# Nanobody variants at the surface of an Aquificaceae Cas6 protein

The target was a CRISPR-associated protein from Aquificaceae containing a Cas6 C-terminal domain. The site spanned mainly strands and loops, with hydrophobic side chains interspersed among charged ones.

Target sequence: MPIRCSVCFVPEKPISPEVLKPKYVHGIFFSLLEEGLAERMHRGRVKPFALRFQRLMRAEEELDRFFLEVSFLQEELFPSFLSSLILRESQPTINGLSLRYLKKPYIKEENVKSYSRIYEEAQPRDTIVLDFLTPTSFKRGSFDYPLPEPRLIFRGLIRKWQIFSDLKIDLDLREVVDNHIHIAGAWIRTRKMELSDRAKFTGFTGRVVLYADVRKEAVLKWLNALAAFGEFAGVGRKTTMGFGAVRVGEPEPDEVSE

Starting nanobody sequence: QVQLVESGGGLVQPGGSLRLSCAASGFPFPFYPPSAMGWFRQAPGQGLEAVAAINYNGRSTYYADSVKGRFTISRDNSKNTLYLQMNSLRAEDTAVYYCAANDLDLLGAIEAYQYWGQGTLVTVSS

Computed backbone of the complex, before any changes:
């Protein structure tokens, strides 16, 4: 069962948002984990979690607090995470500053949702709107591909779903995903961001309207379930560092007709 | 530069109604709304109180117990505008009302709200 929660951090003095580089925030997250949980979270090519934090979404001023969201793609990880937060004796640090954190993370009811419920609630719509909240990119050979690509979006979501879900996809979606999902509209910009002092990440943010040229409702339902799952799993590269955060948008009537 | 601008405050009699508006601008892509927007208020000599909040698609809302059934939050994403319909107003509703937004979907968590408007005064008096 996917679970998303948020941890509030309070630095000992206000910090510049430039201190919150994705690699360092990833380091803070792992520093919260007890050794056994850290190993489970680290194992494998496809990670059982995604991060989201505010600083990747906008330009900011100095912060007296910040939130780190984590989505767990396997429900058994959350109790171990909660135990790690409660039992931790030391404060994490960033840029030499101690960070206090609230031992009880914030959790919304709608952010606790089984794979079966994600599928059951999905409507078989042929138009899927995705808002890319943080820079999103795909690996294409040795390069970053910082543009929306329907097949890469859905291949990544299918891979994560099939690895972590207790409800397996019982249809072959490959033909549809590769050939029958089109960009009907895109309002995007590319952004370059620092991962760390020496590494950069280029990705797109904005709204992408996808059209599935498919008649079968069972296929449309799976595509919409995968899109909704993307709110937990993220899309593209480095979702464990806050990139590829997405939400399912609602089209305004005039936006779709443009 | 994210900006939130409230309007619609004023003087109203007890039992009256008022509609507040908040125009949002300067978000990275104007085609989709902030993850959460809300109304907060501060009465004279009091701290900030969460009044109501709504997520980006309108499917999740928060209301303080003191305003449930009287106030309705809504948003129009085509205009990037947040609304608060206030009915059956009482003297204790007198406050400066602030619009706020946050990029995380944390409706009732005042600590998560990063963008704040300047406020609009609502006075409920005979």
């Amino acid at each position: 069962m996917p679970i998303r929660c948020s941890v509030c951090f309070v630095p000992e003095k206000p910090i510049s948002p430039e201190v919150l580089k994705p690699k360092y925030v990833h380091g803070i997250f792992f520093s919260l984990l007890e050794e056994g949980l850290a190993e489970r979270m680290h194992r494998g090519r496809v990670k059982p979690f995604a991060l989201r934090f505010q600083r990747l979404m906008r330009a900011e001023e100095e912060l007296d607090r910040f939130f780190l969201e984590v989505s767990f793609l396997q429900e058994e990880l959350f109790p171990s995470f909660l135990s790690s937060l409660i039992l931790r004796e030391s404060q994490p640090t960033i840029n030499g500053l101690s960070l206090r954190y609230l031992k009880k993370p914030y959790i919304k009811e709608e952010n606790v949702k089984s794979y079966s419920r994600i599928y059951e609630e999905a409507q078989p719509r042929d138009t899927i709107v995705l808002d890319f909240l943080t820079p999103t990119s795909f690996k294409r050979g040795s390069f970053d591909y910082p543009l929306p690509e329907p097949r890469l979006i859905f291949r990544g979501l299918i891979r994560k779903w099939q690895i972590f879900s207790d409800l397996k996809i019982d249809l072959d979606l490959r033909e549809v995903v590769d050939n029958h999902i089109h960009i009907a509209g895109a309002w995007i910009r590319t952004r370059k961001m620092e991962l760390s002092d020496r590494a950069k990440f280029t990705g797109f943010t904005g709204r992408v309207v996808l059209y599935a040229d498919v008649r079968k409702e069972a296929v449309l339902k799976w595509l919409n379930a995968l899109a909704a799952f993307g709110e937990f799993a993220g899309v593209g590269r480095k979702t464990t560092m806050g990139f590829g955060a997405v939400r399912v948008g609602e089209p305004e009537p005039d936006e779709v007709s443009e | 530069q994210v900006q939130l601008v409230e309007s619609g405050g004023g003087l109203v009699q007890p039992g009256g109604s008022l509609r507040l508006s908040c125009a949002a601008s300067g978000f990275p892509f104007p085609f989709y709304p902030p993850s959460a927007m809300g109304w907060f208020r501060q009465a004279p000599g009091q701290g900030l109180e969460a009044v109501a909040a709504i997520n980006y698609n309108g499917r999740s809302t928060y209301y303080a117990d003191s305003v449930k059934g009287r106030f309705t939050i809504s948003r129009d994403n085509s205009k990037n505008t947040l609304y608060l319909q206030m009915n059956s107003l009482r003297a204790e509703d007198t406050a400066v009302y602030y619009c706020a937004a946050n990029d995380l979907d944390l409706l009732g968590a005042i600590e998560a709200y990063q963008y704040w408007g300047q406020g609009t005064l609502v006075t409920v008096s005979s």

Residues were numbered sequentially along each chain, without an antibody numbering scheme. Initially, the binder's CDR1 loop lay against target Trp187, Arg207 and Arg247, CDR2 reached Glu231 and Glu250, and CDR3 covered the region around Met57, Phe67 and Tyr106. All structures and binding effects were computed rather than measured. Each trial was built on and compared with the best design so far, termed the parent sequence.

## The target's Phe67 patch and Arg247 region

In trial 1, L104G with L106F was predicted to be strongly damaging. In the parent sequence, binder Leu104 rested against target Gln54, Met57, Phe67 and Glu69, while binder Leu106 met Ser6, Phe67 and Tyr106. The variant could not be placed reliably. Glycine may have left a cavity and phenylalanine may have crowded its neighbours, but their effects were not separated.

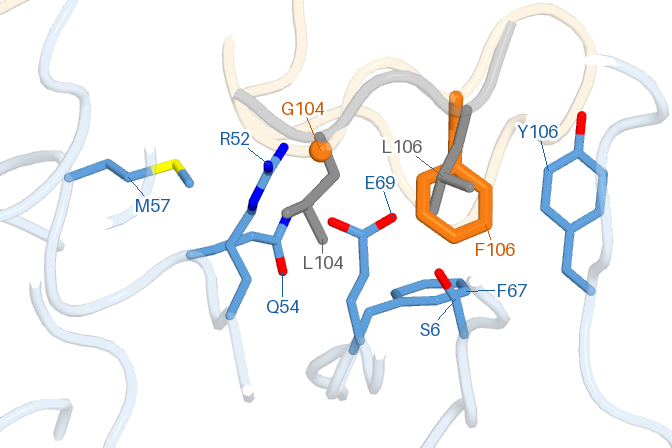
L104G and L106F are laid onto the earlier pose near target Met57, Phe67 and Tyr106, with old side chains gray, new ones orange and target residues blue. Only one of the repeated predictions is pictured each time, with dashes for its possible hydrogen bonds; the text goes by what most predictions agree on, which may be fewer bonds.

Trial 2 combined P33H with L104G and was predicted to be damaging. Binder Pro33 had formed a backbone hydrogen bond to target Arg247, and again no dependable pose emerged. Removal of the binder's Leu104 side chain was a plausible common cause in these two trials, although it was never tested alone.

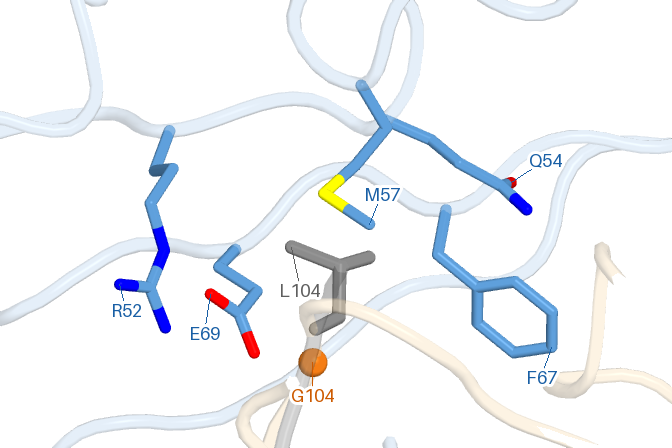
L104G is shown with target Gln54, Met57, Phe67 and Glu69.

For trial 3, S35E and E111L together were predicted to be severely damaging. Binder Ser35 had hydrogen-bonded to target Arg247, and binder Glu111 had lain against Arg65 and Phe67. An acid near arginine and a leucine near phenylalanine might seem complementary, but the variant's placement was too uncertain to show what interfered.

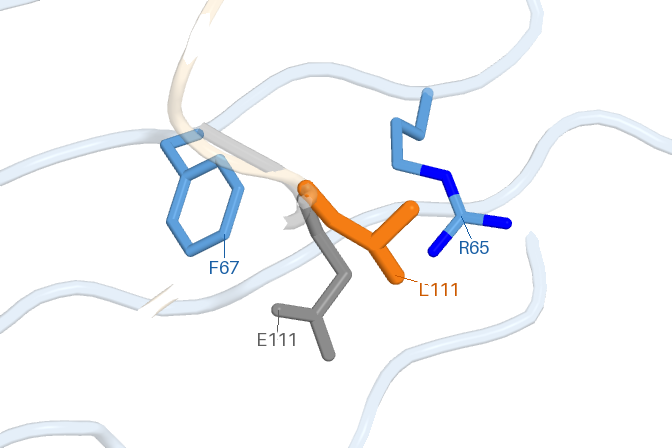
E111L is laid onto the earlier pose beside target Arg65 and Phe67.

S35W alone, in trial 4, was also predicted to be strongly damaging. A bulky indole replaced the small hydroxyl group that bonded to target Arg247, and no reliable complex resulted. Binder position 35 probably had little room to spare.

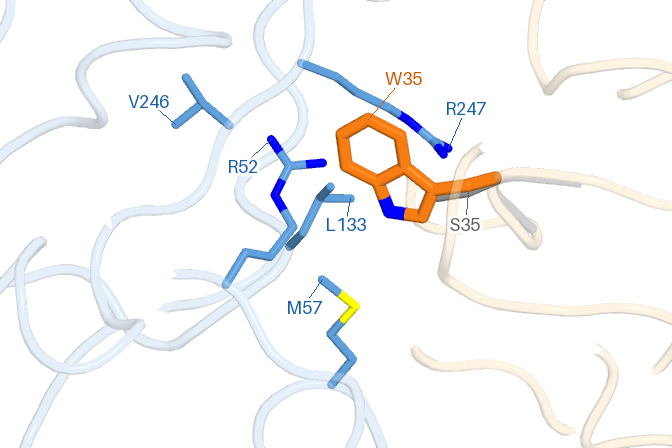
S35W is laid onto the earlier pose near target Arg52, Leu133 and Arg247.

Trial 5 paired F27L with L104F, a combination predicted to be advantageous. Binder residue 27 made no consistent target contact before or after. Binder Phe104 kept the leucine's partners and added target Phe53, although binder Phe31 lost its backbone hydrogen bond to Arg207. Fuller packing by the aromatic ring was the likeliest explanation, but a contribution from F27L could not be excluded. Both edits entered the parent sequence.

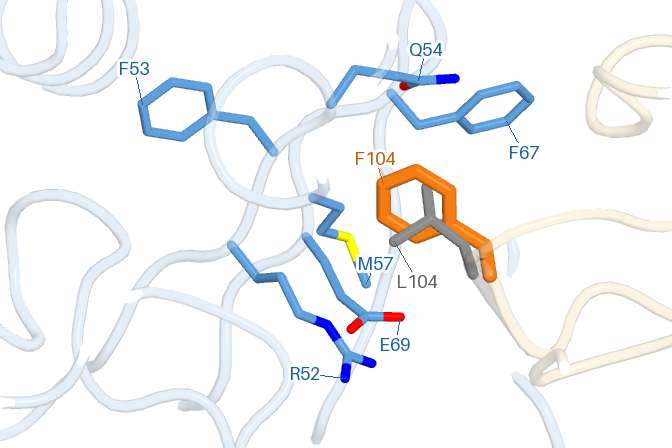
L104F is shown with target Phe53, Gln54, Met57 and Phe67.

In trial 6, N57Y was predicted to be highly damaging. Binder Asn57 had sat against target Glu250, which also formed a salt bridge with binder Arg59. The variant gave no trustworthy pose, so crowding of this polar CDR2 contact by the larger ring remained an inference.

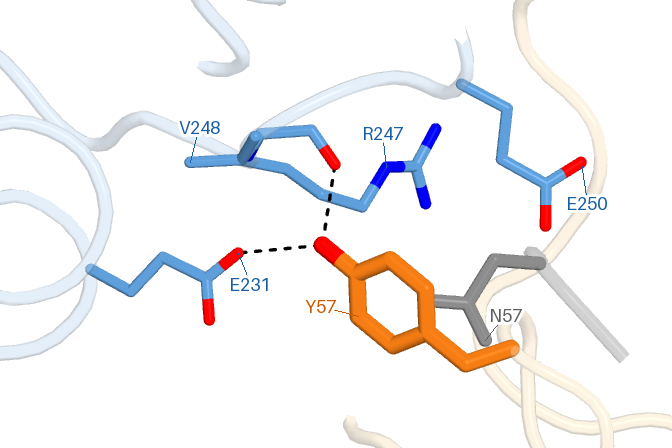
N57Y is shown with target Glu231, Arg247, Val248 and Glu250.

## CDR1 and the target's Arg55–Met57 loop

The edits of trial 7, P33F and N102A, were jointly predicted to be advantageous. Binder Phe33 preserved the backbone hydrogen bond to target Arg247, and binder Ala102 grazed Met57, whereas the asparagine had lacked a consistent partner. The nanobody shifted, bringing its Val2 onto target Met57 and its Phe29 onto Asp131 and Arg207. Binder Tyr32 left Asp131 and Gly206, and binder Ser35 lost its bond to Arg247. The gain may have come from this repositioning, which could not be assigned to either edit. Both were carried forward.

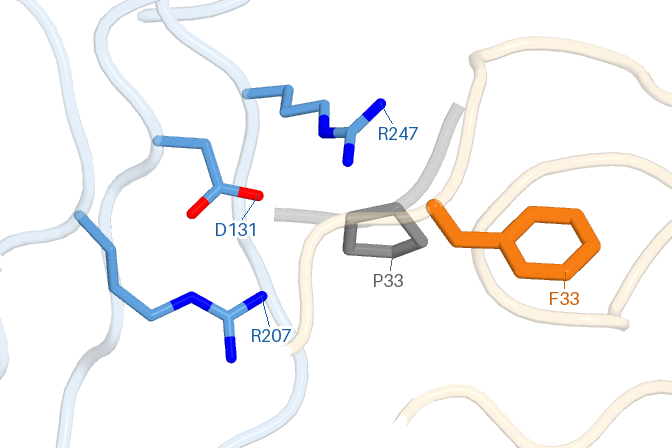
P33F is shown with target Asp131, Arg207 and Arg247.

Trial 8 introduced F29M and P30L, which together were predicted to be strongly damaging. Binder Phe29 had covered target Asp131, Gly206 and Arg207, but methionine reached only Thr205. Binder Pro30 had leaned on target Trp187, whereas leucine found no lasting contact. Binder Tyr32 also lost Arg247, and recovery of the Ser35 hydrogen bond did not compensate. The flat ring and rigid proline may together have held CDR1 against the target's strands.

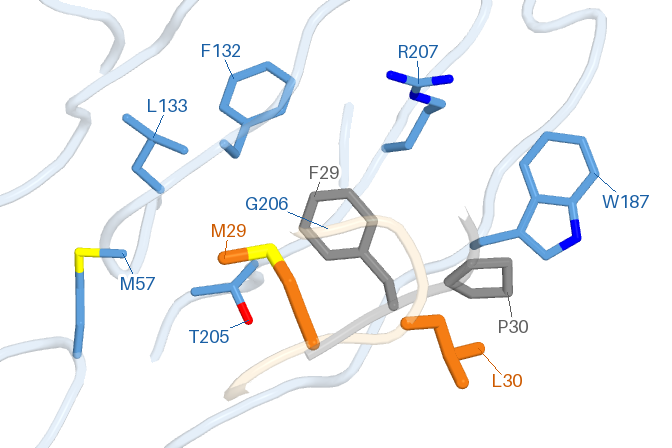
F29M and P30L are shown with target Trp187, Thr205, Gly206 and Arg207.

D103N, in trial 9, was predicted to be severely damaging. Binder Asp103, initially paired with target Arg58, by now formed a salt bridge with Arg55. Neutral asparagine lost that pairing and contacted Met57 instead. The pose moved, drawing binder Val2 off Met57 and binder Phe29 from Asp131 and Arg207 to Arg189. Since the two side chains were similar in size, the missing negative charge was probably responsible.

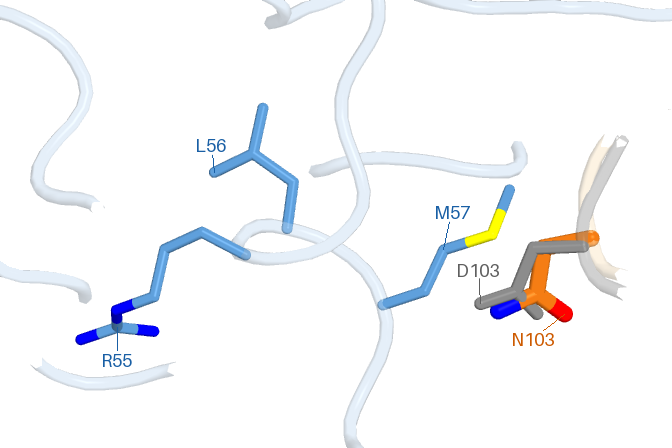
D103N is shown with target Arg55, Leu56 and Met57.

At the same position, D103E was predicted in trial 10 to be advantageous. Binder Glu103 lay along target Arg55, Leu56 and Met57, hydrogen-bonded to the backbone of Leu56 and Met57, and bonded through its own backbone to Arg52. The Arg55 salt bridge disappeared, as did a hydrogen bond from binder Gln114 to the Arg65 backbone. That salt bridge was therefore dispensable, and the loop appeared to favor a carboxylate long enough to reach its backbone. The edit joined the parent sequence.

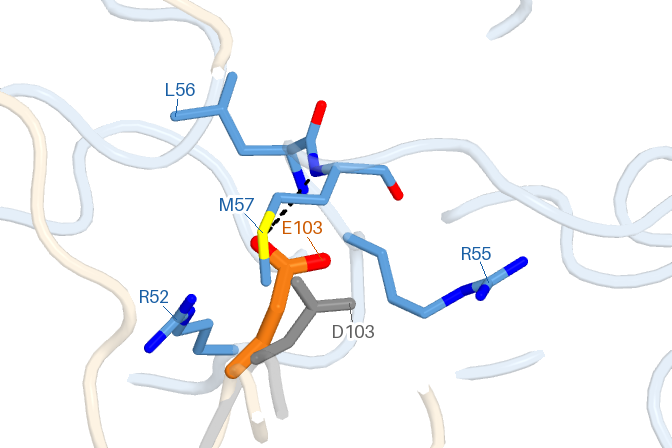
D103E is shown with target Arg52, Arg55, Leu56 and Met57.

Trial 11 tested A102V, which was predicted to be highly damaging. Binder Ala102 had only brushed target Met57, and the variant could not be positioned with confidence. The contacts did not explain the result, though a branched side chain might have distorted the base of CDR3.

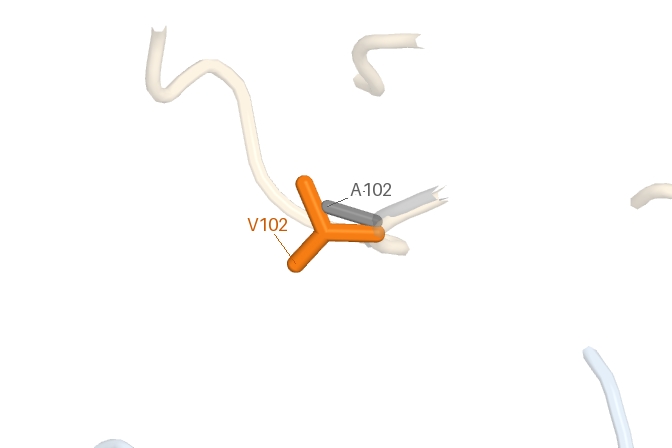
A102V is laid onto the earlier pose, with no target residue close enough to be drawn.

In trial 12, the pair F31L and S35G was predicted to be strongly damaging. Binder Phe31 had contacted target Glu252 and had regained its backbone bond to Arg207, whereas leucine settled against Asp131, Leu133 and Gly206. Binder residue 35 made only marginal contact in either form. As the pose shifted, CDR3 gained contacts with target Gln54, but binder Val2, Pro28 and Phe29 lost Met57, Leu56 and Asp131, respectively. Either edit could have unseated CDR1.

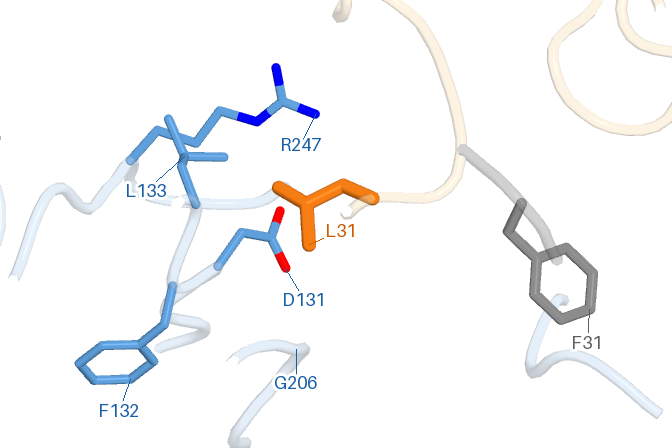
F31L is shown near target Asp131, Leu133 and Gly206, with the old binder laid onto the new pose.

P28K, the edit in trial 13, was predicted to be severely damaging. Binder Pro28 had rested on target Leu56, while lysine merely skimmed Arg189. Binder Phe29, Phe31 and Tyr32 lost interactions with target Asp131, Arg207 and Arg247, respectively, although the Ser35 hydrogen bond returned. These spreading losses suggested that proline supported the shape of the loop.

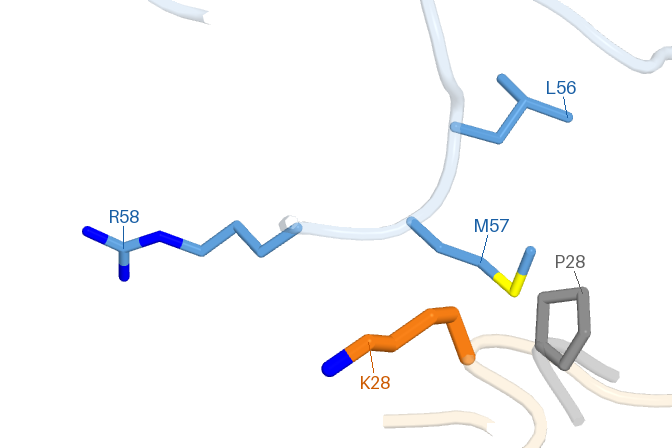
P28K is shown with target Leu56, Met57 and Arg58.

## The target's Tyr106–Glu110 segment

Trial 14 combined N55Q with E111W and was predicted to be strongly damaging. Binder Gln55 hydrogen-bonded to target Glu110, which asparagine had scarcely reached. Binder Trp111 met target Cys8, Arg65 and Leu102 but gave up the glutamate's hydrogen bond and packing with Tyr106. Binder Ala109 also left Tyr106, and binder Tyr56 lost its packing against Val248. These losses may have outweighed the gains, which included a salt bridge from binder Arg75 to Glu250. Neither edit was isolated.

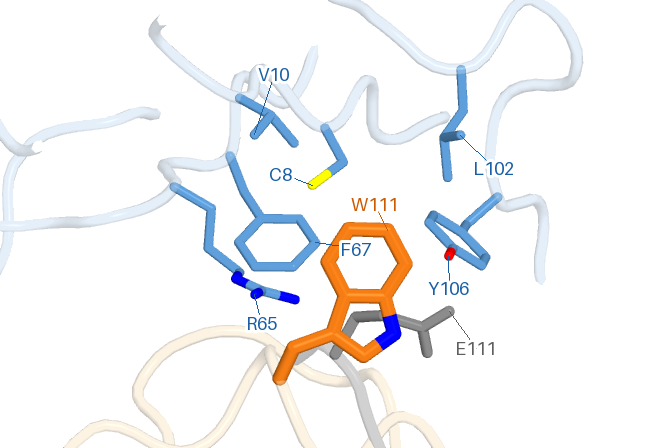
E111W is shown with target Cys8, Arg65, Leu102 and Tyr106.

## The interface as a whole

The best design came from trial 10 and carried F27L, P33F, N102A, D103E and L104F. Together these edits were predicted to be strongly advantageous relative to the start, and the interface was modelled with confidence.

Final nanobody sequence: QVQLVESGGGLVQPGGSLRLSCAASGLPFPFYFPSAMGWFRQAPGQGLEAVAAINYNGRSTYYADSVKGRFTISRDNSKNTLYLQMNSLRAEDTAVYYCAAAEFDLLGAIEAYQYWGQGTLVTVSS

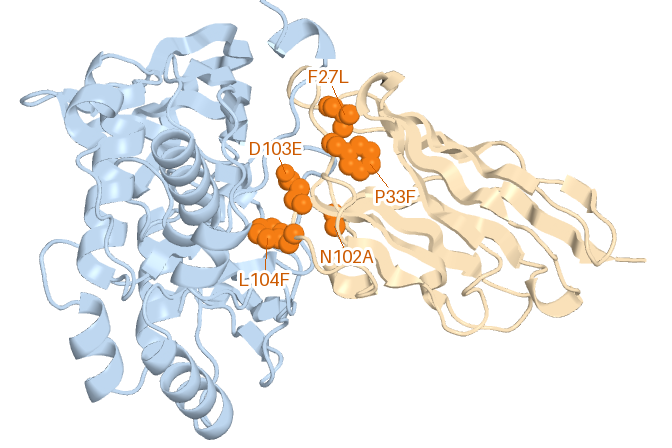
The final complex is shown with the target pale blue, the binder pale orange and side chains that differ from the start as orange spheres.

In the binder's CDR3, the predictions favored glutamate at 103 against the target's Arg55–Met57 loop and a large hydrophobic residue at 104 beside Phe53 and Phe67. Binder Leu106 and Glu111 were retained against target Tyr106. In CDR1, they favored a proline-rich, aromatic stretch from Pro28 to Phe33, spanning target Leu56, Trp187, Arg207 and Arg247. CDR2 kept Tyr56 against target Glu231 and Val248, with Asn57 and Arg59 at Glu250.

Single edits argued against tryptophan at binder position 35, tyrosine at 57, valine at 102, lysine at 28 and asparagine at 103. Paired edits argued, less conclusively, against glycine at 104, loss of the rings at 29 and 31, and hydrophobic replacements at 111. Overall, the predictions favored close packing and backbone hydrogen bonds, with compact side chains at binder positions 35, 57 and 102.